Mutating an antibody Fv against a streptococcal bacteriocin immunity protein

The target was a bacteriocin immunity protein from Streptococcus: MDYSTIIDQLYNALLDKEVAGQPELYGICLQAKKELEQKEPENLVFTRFSRSLSWYLVCHKYQAPKSIIELAMAVEKIAQEYRSQVAWSQLLGSLFSRGRN

The starting Fv, with each chain numbered sequentially, was: VH: QVQLQESGPGLVKPSETLSLTCTVSGGSIGRLFTLWGWIRQPPGKGLEWIGSIPPVEITDYNPSLKSRVTISVDTSKNQFSLKMNSMTAADTAVYYCARERLVPSSGSSGTLVPIFDYWGQGTLVTVSS VL: QSALTQPPSVSGAPGQRVAISCTGSSANIGSGRDVHWYQQLPRTAPKLLIYGNSKRPSGVPDRFSGSQSGTSASLVITGLQPEDEADYFCQSTEGDPFDRVFGTGTKVTVL

Predicted starting complex, target first:
């Protein structure tokens, strides 16, 4: 899986003034950046990112800055490609273990 | 490709509770940016949205049905369910389960909107003595 | 609870153009909520035909087109084919965040 485009979009989102004005969104993006800097596996970083962003969108009426919308669509697309190569149950288990809090 | 299949009783007595299950195959129910919905269609009539559930279980219901409807998810069985209390003859309909995908809105910048991109075949539920 | 109003039926000969109106209000289409269209062939489930006012999913012929203006939307079928005989439903949203509201449905008959 090649995450290079998504990583570029993440860093661009951190520079977006509309994201900076939304501390919760900035925090979600910043956490993913920190995990990448700690050399965590990219698929796990973006799985956690997607879970946090999914929760944000539900709680904010599916509204977000355009840079975040584009990033979300890109991450969802690569999650589809990952699922067709490995068992979907791994992604689901990670999502629901966090969502049960 | 995703397939959805409704299951449950075809006949319900007045005042009883309808219980339907939708089994999802060819895809995961926990897929991000996806919701799972129930829609009904009285014979020869139009479509009525009942409710939808995202993976984080903050459920959206049709306001006119909200007091009688519960939608839930069983991730271990890759299923979601509908319960509708206090059934009457007016609730006789074909009941569909459906997948909703989130897509960027054309009319509202910065908004994701759900679209019903896959439907089950439907199951007729008749409410009769 | 709210419904979008559609004509009950329209008809045309093969090759003709038919248009289906979808009339909403300031609570839905008029407030910038997208319009989607579904085709329901006889005795089958609905199938997504148009979304986001005018976008076609893969596999939908370009003779199907959608548009939106004001509080209304329109589905146009050009080059009408016998297999286009079906019920057509528009759908939009209203409320907070998205109460899904369907149109009353239009039966297209191919003469």
């Amino acid at each position: 899986m090649d995450y290079s485009t998504i990583i570029d979009q993440l860093y661009n989102a951190l520079l977006d003034k509309e994201v900076a004005g939304q501390p919760e969104l900035y925090g979600i993006c910043l956490q993913a950046k920190k995990e990448l800097e700690q050399k965590e596996p990219e698929n796990l970083v973006f799985t956690r990112f997607s879970r946090s962003l999914s929760w944000y969108l539900v709680c904010h009426k599916y509204q977000a800055p355009k840079s975040i919308i584009e990033l979300a669509m890109a991450v969802e697309k690569i999650a589809q490609e990952y699922r067709s190569q490995v068992a979907w149950s791994q992604l689901l288990g990670s999502l629901f273990s966090r969502g049960r809090n | 490709q995703v397939q959805l299949q409704e299951s449950g009783p075809g006949l319900v007595k007045p005042s009883e509770t309808l219980s339907l299950t939708c089994t999802v195959s060819g895809g995961s129910i926990g897929r991000l940016f996806t919701l799972w919905g129930w829609i009904r269609q009285p014979p020869g009539k139009g479509l009525e949205w009942i409710g939808s559930i995202p993976p984080v279980e903050i459920t959206d219901y049709n306001p006119s049905l909200k007091s009688r409807v519960t939608i839930s998810v069983d991730t271990s069985k890759n299923q979601f369910s509908l319960k509708m209390n206090s059934m009457t003859a007016a609730d006789t309909a074909v009941y569909y389960c459906a997948r909703e995908r989130l897509v960027p809105s054309s009319g509202s910048s910065g908004t994701l909107v759900p679209i019903f991109d896959y439907w089950g075949q439907g199951t007729l539920v008749t409410v009769s003595s | 609870q709210s419904a979008l109003t559609q004509p009950p039926s329209v008809s045309g000969a093969p090759g003709q153009r038919v248009a289906i109106s979808c009339t909403g209000s300031s609570a839905n289409i008029g407030s910038g909520r997208d319009v989607h269209w579904y085709q329901q062939l006889p005795r089958t489930a609905p199938k997504l035909l148009i979304y986001g006012n005018s976008k076609r999913p893969s596999g939908v012929p370009d003779r199907f087109s959608g548009s939106q203006s004001g509080t209304s939307a329109s589905l146009v079928i050009t080059g009408l084919q016998p297999e286009d005989e079906a019920d057509y439903f528009c759908q939009s949203t209203e409320g907070d965040p998205f109460d899904r509201v369907f149109g009353t449905g239009t039966k297209v008959t191919v003469l």

All structures and effects on binding described here came from computational prediction, not from measurement.

The first mutant combined heavy-chain Phe33 to Tyr, Arg101 to Gly, Leu102 to Lys and Gly110 to Phe. Phe33, in CDR-H1, had rested on target Leu53, Ser54, Leu57, Ala72 and Glu76. In CDR-H3, Leu102 had touched target Tyr62, Gly110 had shared a backbone hydrogen bond with target Ala64, and Arg101 had no stable partner. The mutant ranked far worse and was dropped. The model could not place it reliably, so no single mutation could be blamed.

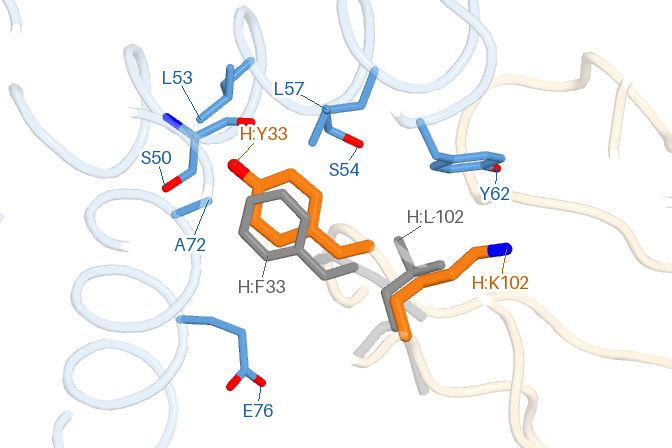
Heavy-chain Phe33 to Tyr and Leu102 to Lys, overlaid on the parent pose near target Leu57, Tyr62 and Glu76, with old side chains gray, new ones orange and target residues blue. Dashes in these pictures mark polar contacts in a single prediction; the text goes by what most predictions agree on, which may be fewer bonds.

Next came heavy-chain Leu32 to Ile, Phe33 to Val, Leu35 to Val and Pro55 to Ile. Beside Phe33, Leu32 had touched target Ser50, while Leu35 had grazed target Tyr62 and Pro55 had no steady partner. The ranking hardly moved, and the parent sequence stayed. Val33 kept only target Glu76, but Ile32 spread onto target Ser54 and Ala72, so gains and losses may have cancelled.

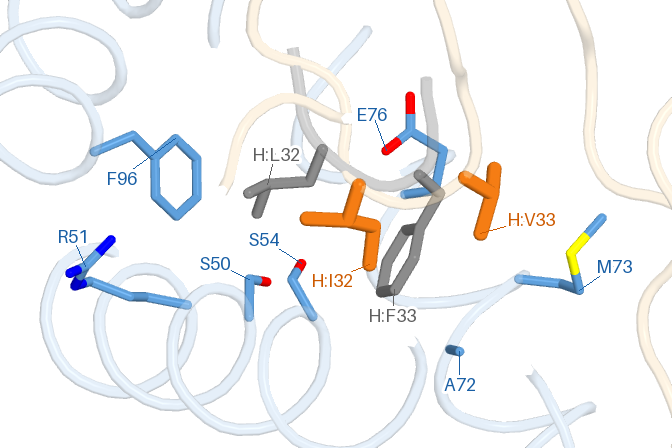
Heavy-chain Leu32 to Ile and Phe33 to Val beside target Ser50, Ser54, Ala72 and Glu76.

Heavy-chain Phe33 to Leu was then made alone, replacing the ring that lay across the target helices bearing Leu57 and Ala72. By the model, this mutant was far more likely to bind, and it became the parent sequence. Leu33 sat against target Ala72, Met73 and Glu76, and heavy-chain Leu32 gained target Ser54 and Ala72, although CDR-H3 lost some packing. Leucine was probably small enough to let its neighbor settle in, yet long enough to reach surface that valine had missed.

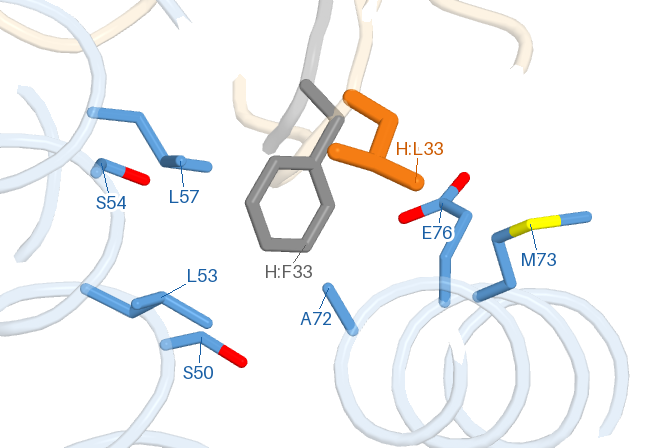
Heavy-chain Phe33 to Leu among target Ser54, Leu57, Ala72, Met73 and Glu76.

The following mutant joined heavy-chain Leu33 to Phe, Gly110 to Tyr and Ile115 to Pro with light-chain Ile29 to Thr. Leu33 had lain on target Ala72, Met73 and Glu76, Gly110 had bonded to target Ala64, and neither isoleucine had a lasting contact. It ranked far worse and was discarded. The pose shifted, and although Tyr110 reached target Glu18 and Pro65, heavy-chain Leu32 lost target Ser54 and Ala72. That fitted the idea that a ring at position 33 crowded its neighbor, though the other mutations may have contributed.

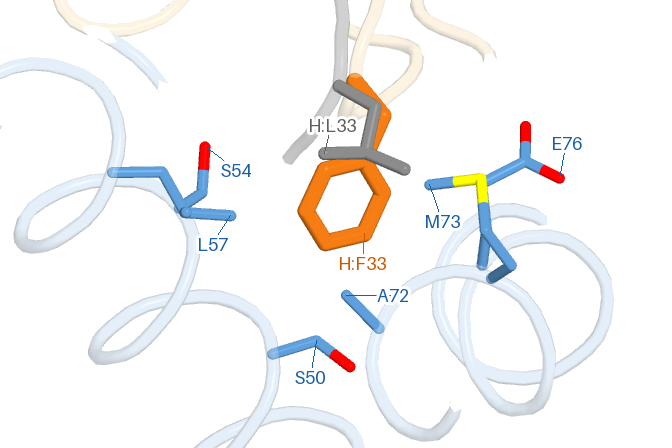
Heavy-chain Leu33 to Phe with target Ser54, Leu57, Ala72, Met73 and Glu76.

Heavy-chain Leu35 to Asn changed a CDR-H1 residue that had only brushed target Tyr62. The mutant ranked better and took over as the parent sequence. Asn35 formed a hydrogen bond with that tyrosine, suggesting that a short amide suited its polar group better than a loosely touching hydrocarbon did.

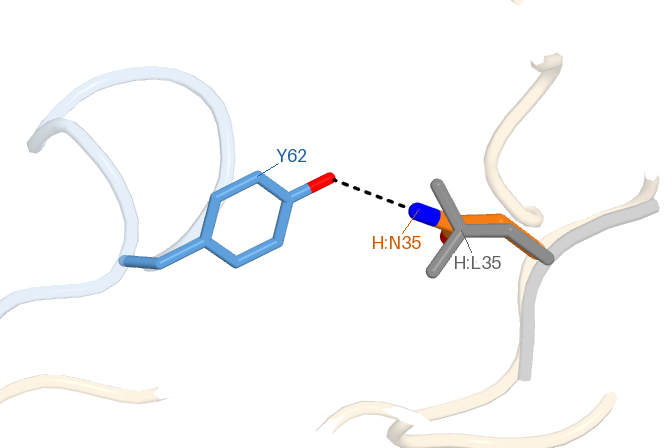
Heavy-chain Leu35 to Asn next to target Tyr62.

In CDR-H3, heavy-chain Leu112 to Asp replaced a residue that had nestled against target Leu57 and Ile69 and bonded through its backbone to target Tyr62. The model judged this mutant far less likely to bind, and it was rejected. No trustworthy complex emerged. Burying a carboxylate among hydrophobic side chains strips away its water without supplying a partner, which probably explained the result.

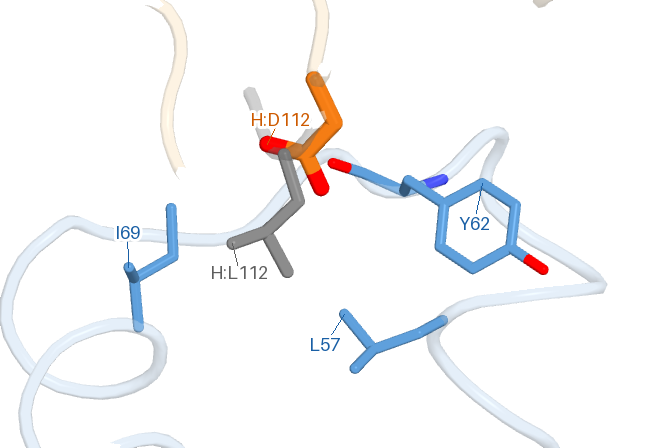
Heavy-chain Leu112 to Asp, overlaid on the parent pose by target Leu57, Tyr62 and Ile69.

Another mutant carried heavy-chain Arg31 to Gly, Val56 to Gly and Arg101 to Asn, plus light-chain Arg33 to Tyr. Both heavy-chain arginines had formed salt bridges with target Glu76, and Arg31 had also bonded to target Gln80. Val56, in CDR-H2, had covered target Ser54, Trp55 and Val58, while light-chain Arg33 had no regular partner. The mutant ranked about level with the parent sequence, which was retained. The new residues scarcely met the target, but Glu76 gained hydrogen bonds from heavy-chain Thr34 and the backbone of Leu32, perhaps making up for the lost bridges.

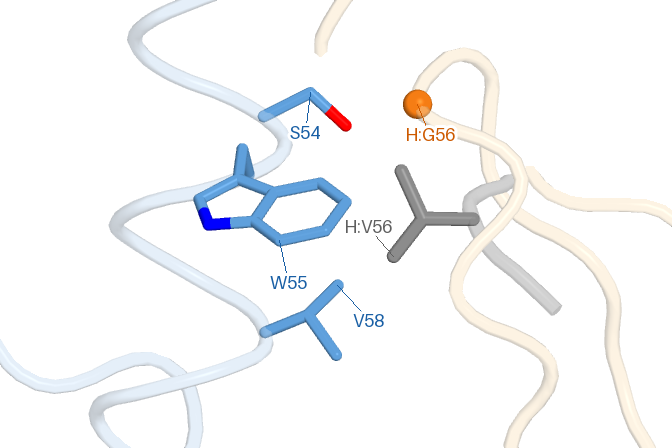
Heavy-chain Val56 to Gly facing target Ser54, Trp55 and Val58.

Heavy-chain Thr111 to Arg altered a CDR-H3 residue in glancing contact with target Tyr62, Gln63 and Ile69. Predicted binding was essentially unchanged, and the mutation was not kept. Arginine skimmed the same residues, apparently finding no partner for its charge.

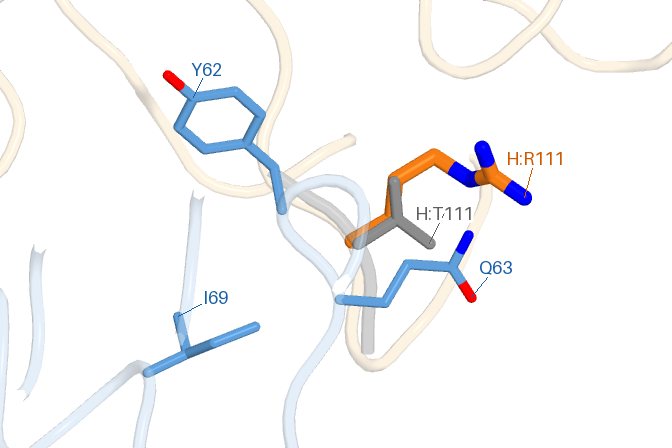
Heavy-chain Thr111 to Arg near target Tyr62, Gln63 and Ile69.

Heavy-chain Pro54 to Phe enlarged a CDR-H2 residue that had leaned on target Val58. This one ranked worse and was set aside. The ring kept Val58 and reached target Tyr62, but the hydrogen bond from heavy-chain Asn35 disappeared, as did packing on target Leu53 and Ser54. The added bulk may have pushed neighboring residues out of place.

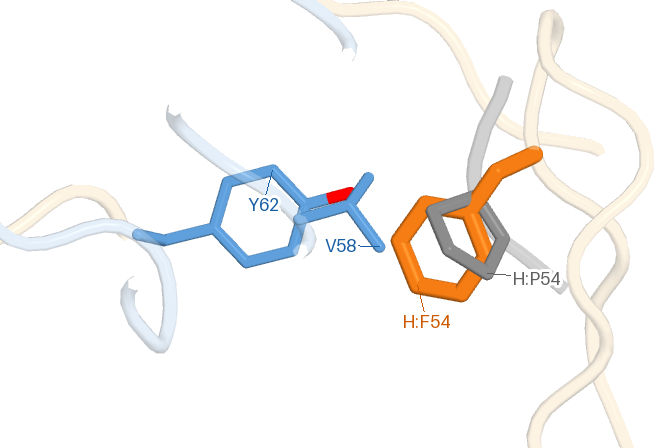
Heavy-chain Pro54 to Phe with target Val58 and Tyr62.

Heavy-chain Pro104 to Leu, Gly110 to Arg and Leu112 to Phe were then combined with light-chain Asp96 to Ser. Pro104 had touched target Met73, Gly110 had bonded to target Ala64, and Leu112 had lain against target Leu57 and Ile69. Asp96, in CDR-L3, had formed a salt bridge with target Lys61. The model found the combination more likely to bind, making it the new parent sequence.

Phe112 extended its packing to target Ala72 and Met73, and Arg110 added a salt bridge to target Glu18, both keeping their backbone hydrogen bonds. Leu104 stayed on Met73, and light-chain Ser96 held Lys61 by a hydrogen bond. Fuller hydrophobic packing and the new charge pair were plausible causes, but neither was tested alone.

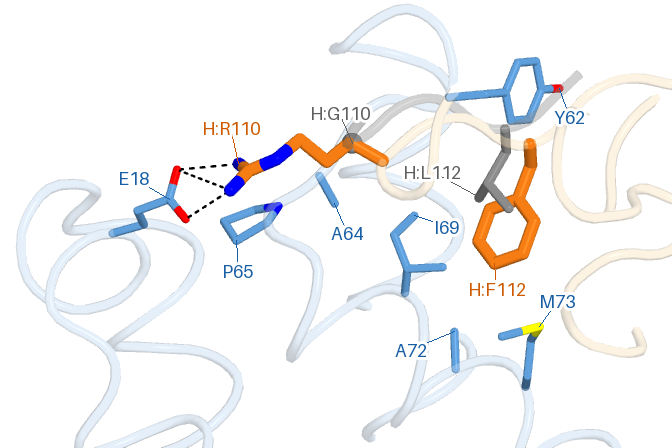
Heavy-chain Leu112 to Phe and Gly110 to Arg with target Glu18, Ala64, Ile69, Ala72 and Met73.

Heavy-chain Val56 to Thr put a hydroxyl into the side chain covering target Ser54, Trp55 and Val58. The ranking was much the same, so valine remained. Threonine, similar in shape, made the same contacts. Heavy-chain Ile58 lost target Val58 and Asn35 lost its bond to target Tyr62, a sign that this bond was not indispensable by then.

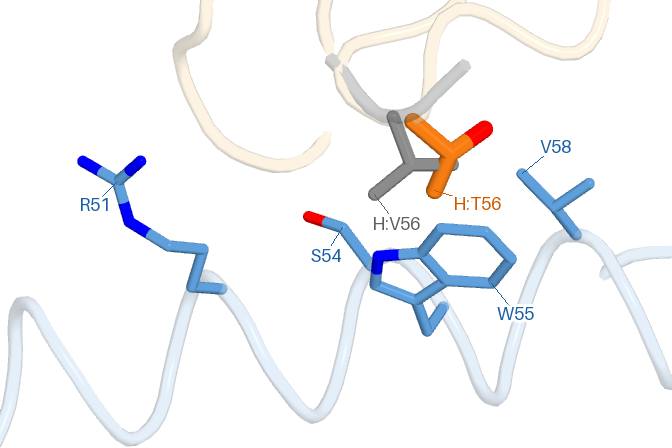
Heavy-chain Val56 to Thr against target Ser54, Trp55 and Val58.

Heavy-chain Arg31 to Met removed the charge from a residue that had paired with target Glu76 and touched target Gln80. By the model, binding was about as likely as before, and the parent sequence stood. Methionine lay along target Gln80 and Arg83. Either the salt bridge contributed little or the new packing compensated.

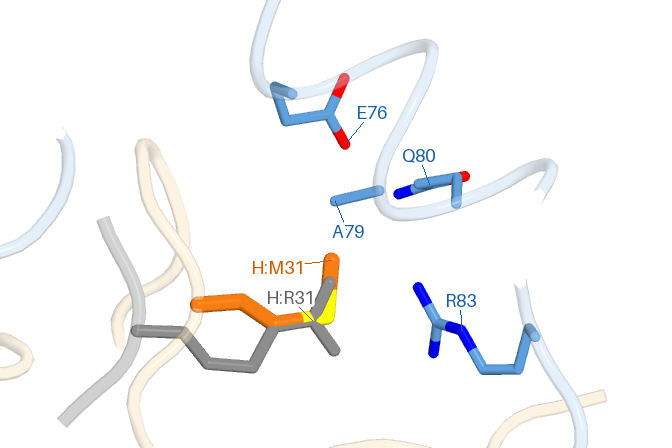
Heavy-chain Arg31 to Met near target Glu76, Gln80 and Arg83.

A further mutant brought together heavy-chain Ser28 to Glu, Arg31 to Leu, Thr111 to Ile and Phe112 to Trp. Ser28 had no consistent contact, Arg31 had engaged target Glu76 and Gln80, Thr111 had touched target Gln63, and Phe112 had covered target Leu57, Ile69, Ala72 and Met73. It ranked far worse and was not carried forward. Glu28 gained a salt bridge to target Arg83 and Ile111 kept Gln63, but Leu31 made only faint contact. Trp112 lost Leu57 and Ala72 while leaning onto target Tyr62. The indole may have been too large, though the accompanying mutations left that uncertain.

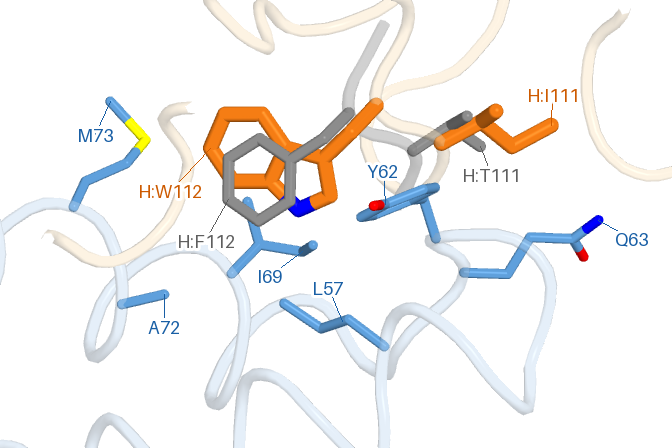
Heavy-chain Phe112 to Trp and Thr111 to Ile with target Leu57, Tyr62, Gln63, Ile69 and Met73.

Heavy-chain Gly27 to Asp changed a CDR-H1 position with no steady hold on the target. It ranked neither better nor worse and was left out. The aspartate likewise found no lasting partner.

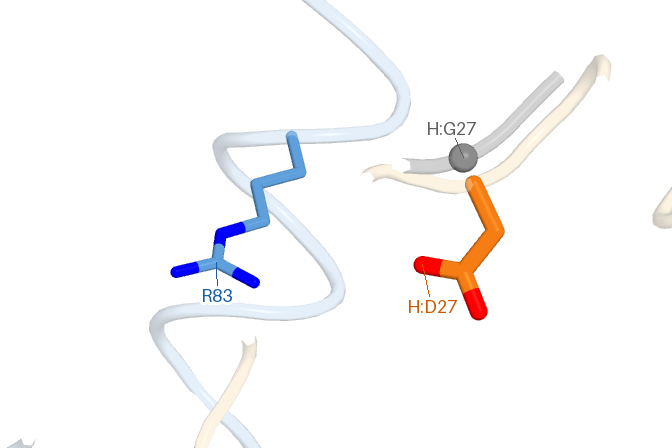
Heavy-chain Gly27 to Asp with target Arg83.

The best design carried heavy-chain Phe33 to Leu, Leu35 to Asn, Pro104 to Leu, Gly110 to Arg and Leu112 to Phe, with light-chain Asp96 to Ser. It ranked far better than the start, with a confidently predicted interface, and its sequence was: VH: QVQLQESGPGLVKPSETLSLTCTVSGGSIGRLLTNWGWIRQPPGKGLEWIGSIPPVEITDYNPSLKSRVTISVDTSKNQFSLKMNSMTAADTAVYYCARERLVLSSGSSRTFVPIFDYWGQGTLVTVSS VL: QSALTQPPSVSGAPGQRVAISCTGSSANIGSGRDVHWYQQLPRTAPKLLIYGNSKRPSGVPDRFSGSQSGTSASLVITGLQPEDEADYFCQSTEGSPFDRVFGTGTKVTVL

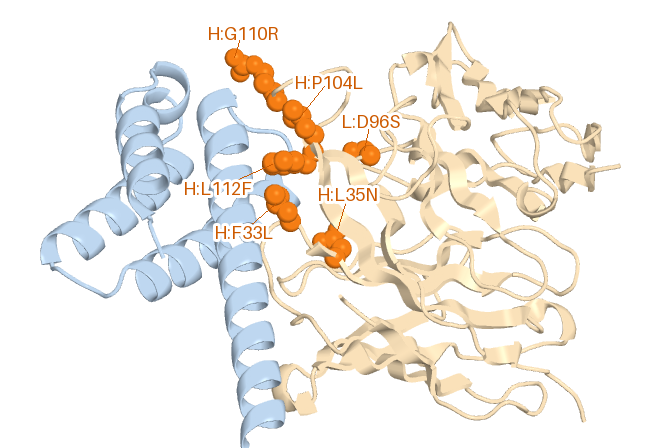
The whole final complex, with the target pale blue, the Fv pale orange and the mutated side chains as orange spheres.

Overall, the predictions favored well-fitted hydrophobic side chains on the target surface around Leu57, Ile69, Ala72 and Met73. That meant leucine at heavy-chain 33, leaving room for Leu32, and leucine or phenylalanine at heavy-chain 112. They also favored asparagine at heavy-chain 35 facing target Tyr62 and a compact proline at heavy-chain 54 against target Val58. The CDR-H3 backbone bonds to target Tyr62 and Ala64 persisted through every improvement, while arginine at heavy-chain 110, opposite target Glu18, had support only in combination. Heavy-chain 27, 31, 56 and 111 tolerated the single substitutions tried. The choices to avoid, by the model, were phenylalanine at heavy-chain 33 or 54, a negative charge at heavy-chain 112 and, less certainly, tryptophan there.